The target is a DNA-binding MarR family transcriptional regulator from Rhodococcus.

Target sequence: MLNDGGGDDLDEWPTGRLLSTAARLVEQAWEQSLRRRGLTHAGVIALHAVAHAPLSQREMARACRVTDQTMSRTVDHLVRGGFVTRAVDPEDERRMRVEITPSGVDAYRRVIELERDDAPGGDSPVAVSDPATLRRLLLEIVRSHSTPRDSPGSTQDRESPPLHEM

Starting minibinder sequence: SRLEELKNEFLGYDLDEYDEKSALKYLSLWYAFFDYFYELYDAGKLSDDEIEAYEDVFEENYDVYFKVYGRYIRPSQ

This is the structural model for those sequences.
Amino acid sequence: MLNDGGGDDLDEWPTGRLLSTAARLVEQAWEQSLRRRGLTHAGVIALHAVAHAPLSQREMARACRVTDQTMSRTVDHLVRGGFVTRAVDPEDERRMRVEITPSGVDAYRRVIELERDDAPGGDSPVAVSDPATLRRLLLEIVRSHSTPRDSPGSTQDRESPPLHEM
Amino acid sequence: SRLEELKNEFLGYDLDEYDEKSALKYLSLWYAFFDYFYELYDAGKLSDDEIEAYEDVFEENYDVYFKVYGRYIRPSQ
Repeated sequence: MLNDGGGDDLDEWPTGRLLSTAARLVEQAWEQSLRRRGLTHAGVIALHAVAHAPLSQREMARACRVTDQTMSRTVDHLVRGGFVTRAVDPEDERRMRVEITPSGVDAYRRVIELERDDAPGGDSPVAVSDPATLRRLLLEIVRSHSTPRDSPGSTQDRESPPLHEM
Repeated sequence: SRLEELKNEFLGYDLDEYDEKSALKYLSLWYAFFDYFYELYDAGKLSDDEIEAYEDVFEENYDVYFKVYGRYIRPSQ
């Protein structure tokens, strides 16, 4: 079904269809890379929450909008992986404090990645012969479809009020 | 109930996870549903059976939620 499934006429596909397919395949490769590193999506989001400062597990749960039980399980997995530590906050003994470790920082950077598109080591899911040209052409497409005035604004930040009626 | 309405609106949304506008709408529906659930939870207004039922709904949807969240809500540098 894959490569040996016969000539699927990729050369005949419209560019838009190729683009959609490439995007899905790149996403699948990124997800496989995440699994190889022993991380779940939940684990990455939790690492992001504590990447810059320690938080309590409850603060992490609220920021990530998951239940306390789910965050506790996620933190348990991260502790076992050596990505975070958990301890009672010495300045507020009613709070558990979660702090990212150097191993957690490294894992976070590799999979969330804040570096360039052509990350060294072949981990980039967008490995092409000319990444600068690819990026430029993709930006042209994105910019040609941007209509900020006419778009409904549903991107509220993470600090929505809890009492939200209607 | 309003919580059931929010749940059903979220569950009934036809997500296209490769479309950013669709994905952001999906997240806004999750936020509305989750934030109201937690408001009632914190106020002690949910029975243990209700809590378990809603937690099961969240559990069934976490894989997609976390993927969409990580893809579109990352802080930009």

Every structure and outcome here comes from computation, and none has been measured in an experiment.

Candidate 1 carries Y62F and R74K, both in the binder's third helix. Tyr62 rests against the target's Val66 and Thr70 and hydrogen-bonds to its Thr67 backbone, while binder Arg74 has no steady partner. Might this variant be expected to bind more poorly?

Result: Yes, poorer binding is expected, so the starting design stays. The pose shifts, and of its target partners Phe62 keeps only Thr70, while Lys74 forms a salt bridge with target Glu115. The new contacts apparently fail to repay those lost, though neither mutation is tested alone.

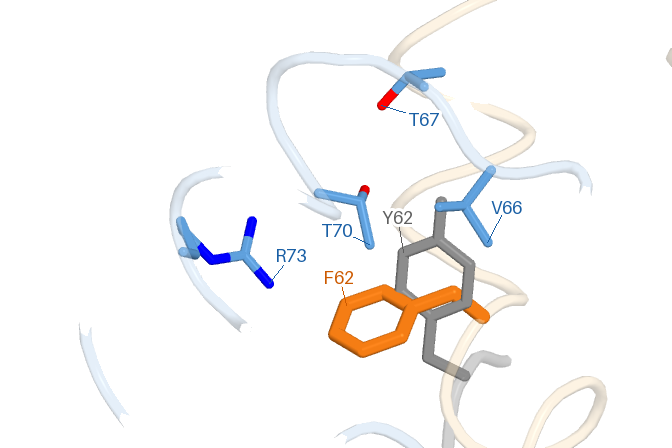
Y62F is shown with target Val66, Thr67, Thr70 and Arg73, with the old side chain gray, the new one orange and target residues blue. Each close-up shows one of several predicted models, with close polar atoms joined by dashes; the text follows the consensus of the predictions, so the two can differ.

Candidate 2 makes L24F and F34W in the second helix. Binder Leu24 has no regular target contact, while Phe34 lies against the target's Arg65 and Val66. With a budget only for improved binders, does this one qualify?

Result: It doesn't; predicted binding goes down. No reliable pose emerges, so we can only suspect that tryptophan is too bulky for the space phenylalanine fills.

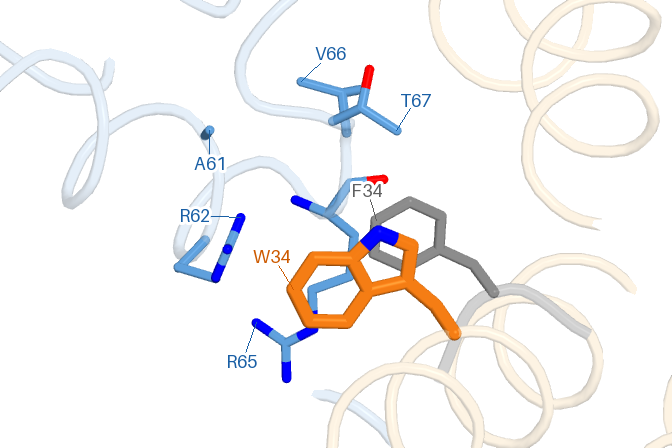
F34W is shown with target Ala61, Arg62, Arg65, Val66 and Thr67.

Candidate 3 combines F34D, replacing that same ring, with K67H in the third helix, where Lys67 only grazes the target's Glu27, Glu31 and His41. Is it worth pursuing?

Result: No, it is predicted to bind far worse, and its placement is uncertain. A short, charged aspartate probably cannot replace the broad nonpolar face that Phe34 offers the target, although K67H may contribute.

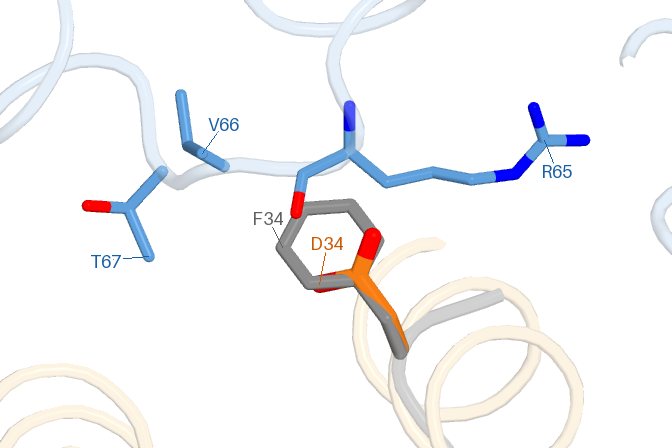
F34D is laid onto the earlier pose beside target Arg65, Val66 and Thr67.

Candidate 4 has R2S in the first helix and D35P in the second. Binder Arg2 makes no lasting target contact, but Asp35 forms a salt bridge with target Arg65. If we swap these in, does the binder hold on any differently?

Result: Yes, its predicted hold weakens, with no dependable pose. Proline removes the negative charge and tends to disrupt a helix, and either effect could explain the loss.

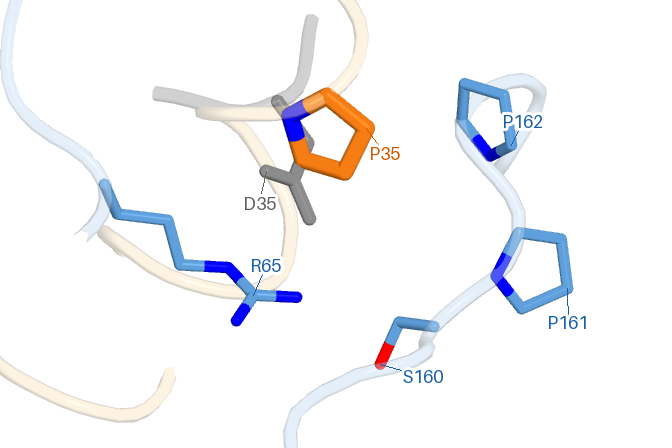
D35P is overlaid on the earlier pose with target Arg65, Ser160, Pro161 and Pro162.

Candidate 5, still built on the starting design, puts Y62A and G70F in the third helix. Tyr62 touches the target's Val66, Thr67 and Thr70, whereas binder Gly70 just brushes target Ile45. Does this pair make the binder stickier?

Result: Yes, it is predicted to be stickier and becomes the best design so far. Phe70 nestles among the target's Trp30, His41, Val44, Ile45 and Val111, while Ala62 hardly reaches target Thr70. The pose shifts, and binder Glu59 gains contacts with target Thr67, Gln69 and Thr70. Filling a largely hydrophobic pocket plausibly outweighs losing the tyrosine, but the smaller alanine may also help the helix settle.

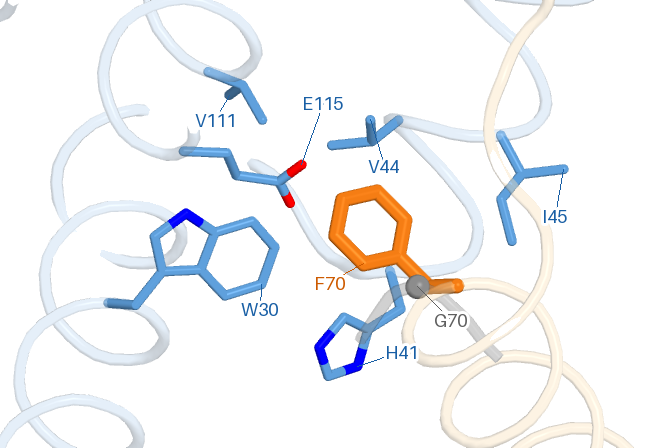
G70F is shown with target Trp30, His41, Val44, Ile45, Val111 and Glu115.

Candidate 6 adds F58V and R74E to this new design's third helix. Phe58 leans on target Thr67, and binder Arg74 still lacks a steady partner. Could you tell me whether this makes a weaker binder?

Result: Yes, a weaker binder is predicted, and both mutations are dropped. Val58 still touches target Thr67 and Glu74 meets target His48, but binder Glu59 and Phe66 lose packing against target Thr70, and binder Pro75 leaves His48. The cost may lie in this looser fit along the helix.

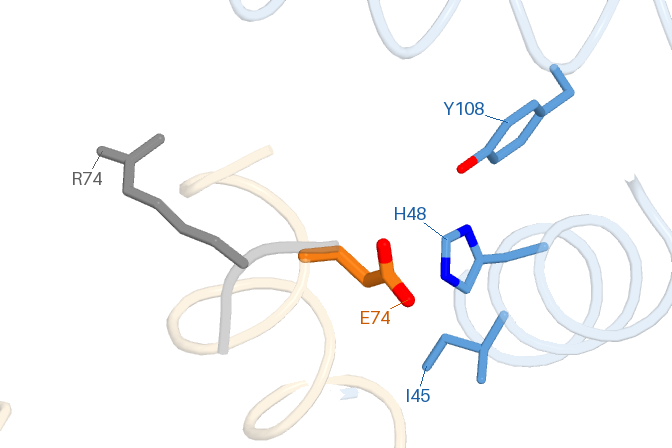
R74E is shown with target Ile45, His48 and Tyr108.

Candidate 7 pairs Y41M with E59L. Tyr41, in the second helix, has no consistent target contact. Glu59, in the third, hydrogen-bonds to the target's Thr67 and Thr70, touches its Gln69 and forms a salt bridge with its Arg73. Should we expect poorer binding?

Result: Yes, much poorer binding is expected, and no trustworthy pose is found. Leucine's side chain can make neither hydrogen bonds nor a salt bridge, which makes E59L the likelier cause.

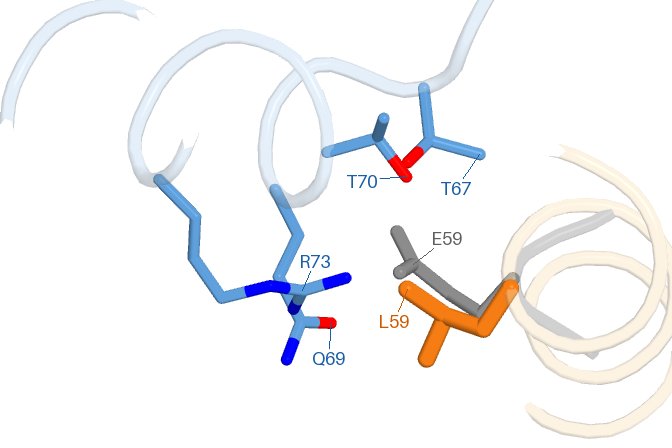
E59L is laid onto the earlier pose beside target Thr67, Gln69, Thr70 and Arg73.

Candidate 8 makes E59T and F70N, changing both the glutamate in that polar network and the ring in the pocket around target Val44 and Val111. If only gains in binding earn a place, does it qualify?

Result: It doesn't; computed binding falls steeply. The binder shifts, and Thr59 has no stable partner. Asn70 hydrogen-bonds to target His41 and touches target Ile45 but misses the rest of the pocket. Both replacements are probably too short to do their predecessors' work.

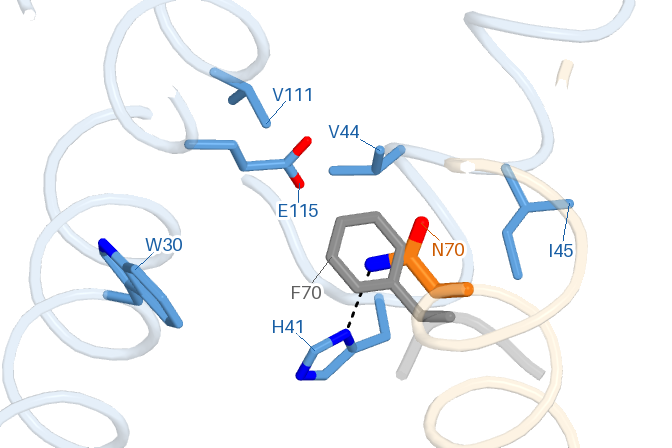
F70N is shown with target Trp30, His41, Val44, Ile45, Val111 and Glu115.

Candidate 9 has a single mutation, Y38I, in the second helix, where Tyr38 lies against target Arg62. Is this one worth taking further?

Result: Yes, it is predicted to bind better, and Y38I joins Y62A and G70F in the best design so far. Ile38 touches the same arginine, so the contacts alone do not explain the gain. A compact aliphatic group may simply fit there more comfortably than a large ring.

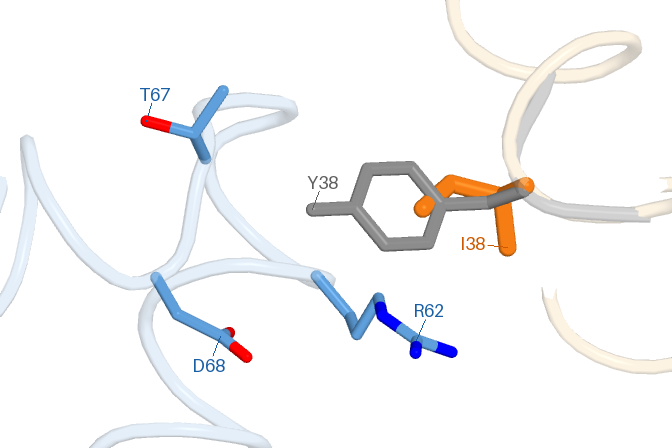
Y38I is shown with target Arg62, Thr67 and Asp68.

Candidate 10 brings K25M to the second helix and E55K to the third. Binder Lys25 has no steady target contact, while Glu55 sits against target Thr67. With these swapped in, does the grip change?

Result: Yes, the modelled grip is far weaker, and the pose is unresolved. Reversing the charge at binder position 55 may be costly near a target surface rich in arginines, though K25M cannot be excluded.

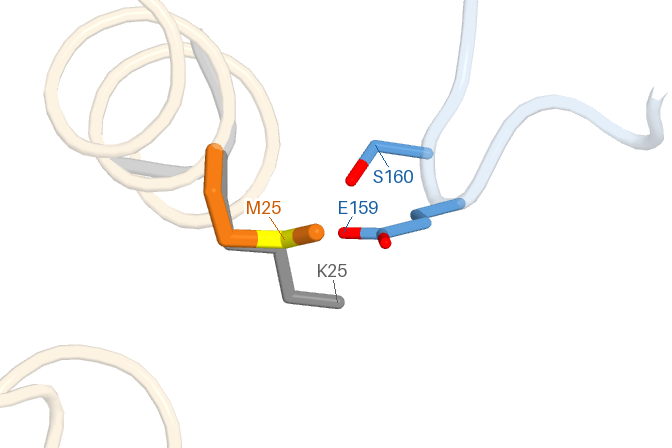
K25M is overlaid on the earlier pose with target Glu159 and Ser160.

Candidate 11 combines D42W and Y65F. In the second helix, Asp42 forms a salt bridge with target Arg62. In the third, Tyr65 hydrogen-bonds to the backbone of target Cys64 and touches target Val66. Is the binder any stickier?

Result: No, it is predicted to be far less sticky and cannot be placed with confidence. Tryptophan removes a charge and phenylalanine removes a hydroxyl, so two polar anchors are probably lost together, with their shares of the cost unknown.

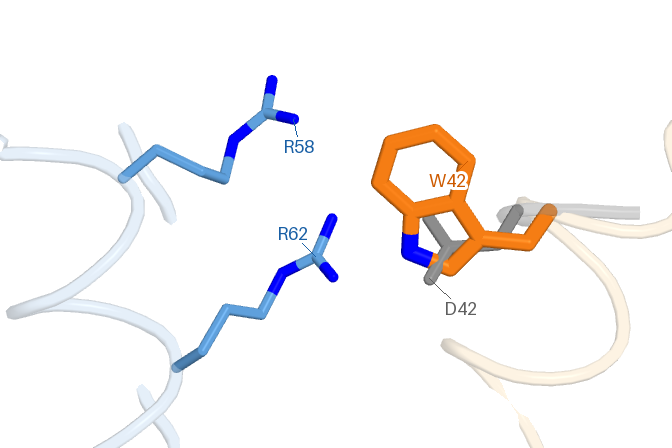
D42W is laid onto the earlier pose beside target Arg58 and Arg62.

Candidate 12 makes E59D and F66L in the third helix. Glu59 now hydrogen-bonds to the target's Thr67, touches its Gln69 and pairs with its Arg73. Binder Phe66 covers target His41, Ala42, Ile45, Val66 and Thr70. Would you say this makes a weaker binder?

Result: Not weaker, just about equivalent in the prediction, and neither mutation is kept. Asp59 hydrogen-bonds to target Thr67 and Thr70, while Leu66 retains target Ala42, Ile45 and Val66. Similar chemistry seems to suffice here, even though salt bridges to target Arg73 and Glu31 disappear.

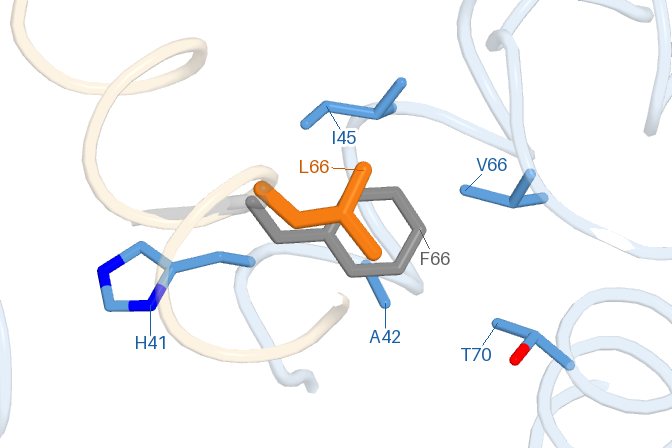
F66L is shown with target His41, Ala42, Ile45, Val66 and Thr70.

Candidate 13 carries F66H and R74L in the same helix. Phe66 covers the patch just described, and binder Arg74 by now forms a salt bridge with target Glu115. Might this variant bind more poorly?

Result: No; it is expected to bind better, and both mutations enter the best design so far. His66 keeps target His41, Ala42, Ile45 and Val66, while Leu74 settles against target His48 and Ile112. That nonpolar packing may be worth more than the salt bridge, but the histidine could also contribute.

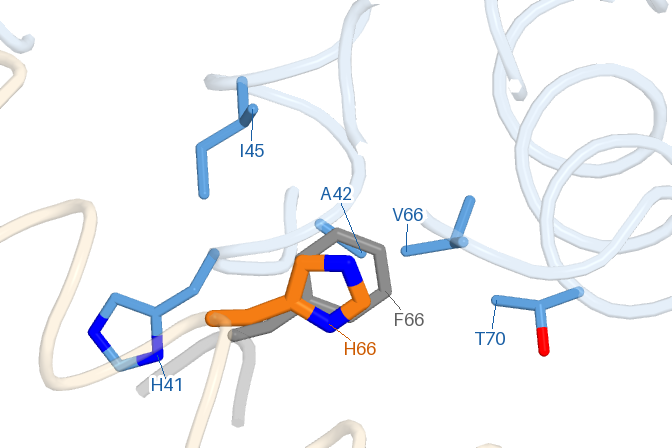
F66H is shown with target His41, Ala42, Ile45, Val66 and Thr70.

Candidate 14 changes two third-helix neighbors with F58H and E59D. Phe58 rests on target Thr67, while Glu59 hydrogen-bonds to that threonine and touches target Gln69. On a budget reserved for better binders, does it make the cut?

Result: It doesn't; predicted binding drops sharply. The pose shifts, His58 moves to target Val66, and Asp59 loses steady contact. The binder's Trp30 and Tyr65 also lose their hydrogen bonds to the target backbone. Since E59D is tolerated in candidate 12, suspicion falls on F58H or the combination, although the surrounding design differs too.

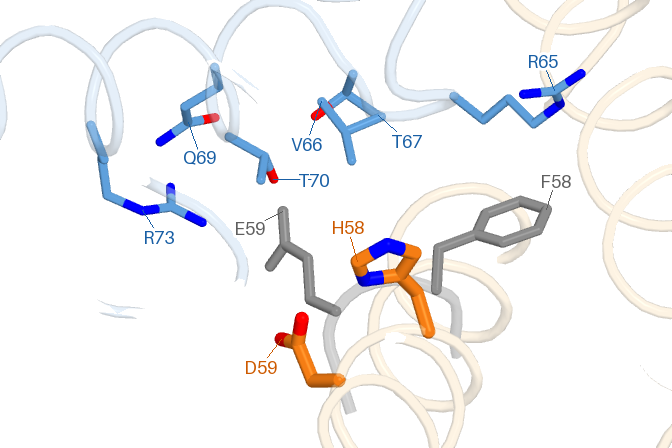
F58H and E59D are shown with target Arg65, Val66, Thr67, Gln69, Thr70 and Arg73.

Candidate 15 has Y31Q and I73G. Tyr31, in the second helix, lies along target Arg65, while Ile73, in the third, has no regular target partner. Is it worth pursuing?

Result: Not for binding, which is predicted to be about unchanged, so the pair is set aside. Gln31 still lies against the arginine, suggesting that this contact does not need an aromatic ring.

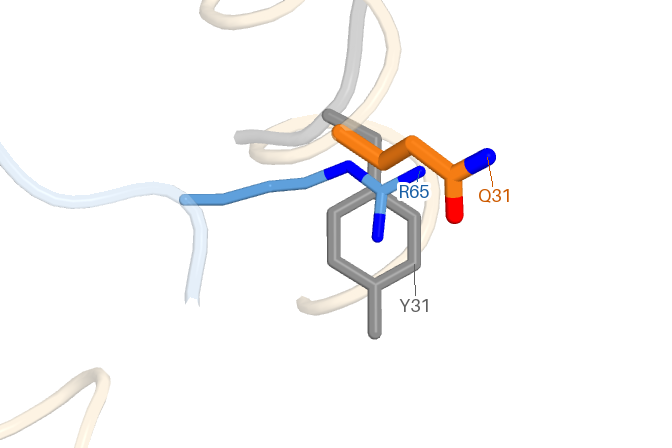
Y31Q is shown with target Arg65.

Candidate 16 makes I38V, trimming the second-helix isoleucine that touches target Arg62. If we swap it in, does the binder hold on any differently?

Result: Not really; the computed hold is much as before, and Ile38 stays. Val38 reaches the same arginine, consistent with either compact, branched side chain suiting this spot.

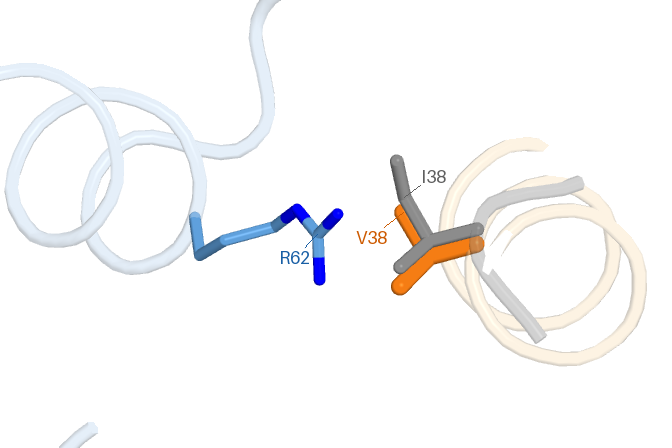
I38V is shown with target Arg62.

The best design overall is candidate 13, which carries Y38I, Y62A, F66H, G70F and R74L. It is predicted to bind far better than the starting design, with a confidently modelled interface.

Final sequence: SRLEELKNEFLGYDLDEYDEKSALKYLSLWYAFFDYFIELYDAGKLSDDEIEAYEDVFEENADVYHKVYFRYILPSQ

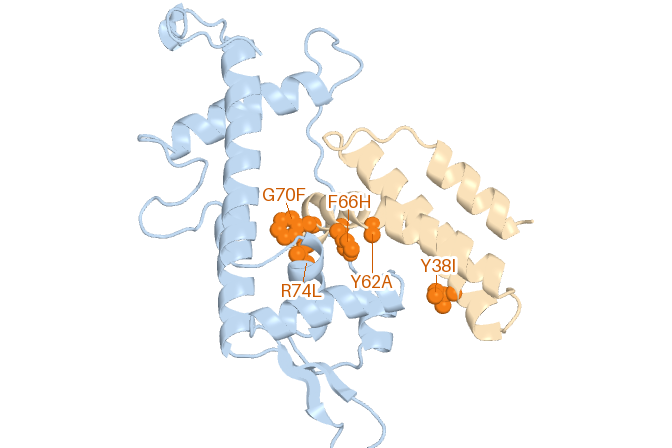
The whole final complex is shown with the target pale blue, the binder pale orange and side chains that differ from the start as orange spheres.

What, then, does this target want from a binder? Along the third helix, the predictions favor a large hydrophobic ring at position 70, facing target His41, Val44 and Val111, together with alanine at 62. They also favor leucine at binder position 74, against target His48 and Ile112, together with histidine at 66, where phenylalanine and leucine also appear to fit. Around target Thr67, they favor keeping the binder's Phe58, Glu55 and an acidic hydrogen-bond acceptor at 59.

Along the second helix, the predictions favor meeting the target's Arg62 and Arg65 with both charge and packing: aspartates at binder positions 35 and 42, phenylalanine at 34, and isoleucine or valine at 38. The binder's Trp30 and Tyr65 add hydrogen bonds to the target backbone.

The changes to avoid are tryptophan or aspartate at binder position 34, proline at 35, a positive charge at 55, smaller residues at 58 or 70, and loss of the polar groups at 42, 59 and 65. Each of these warnings comes from paired mutations, so each remains an inference about predicted binding.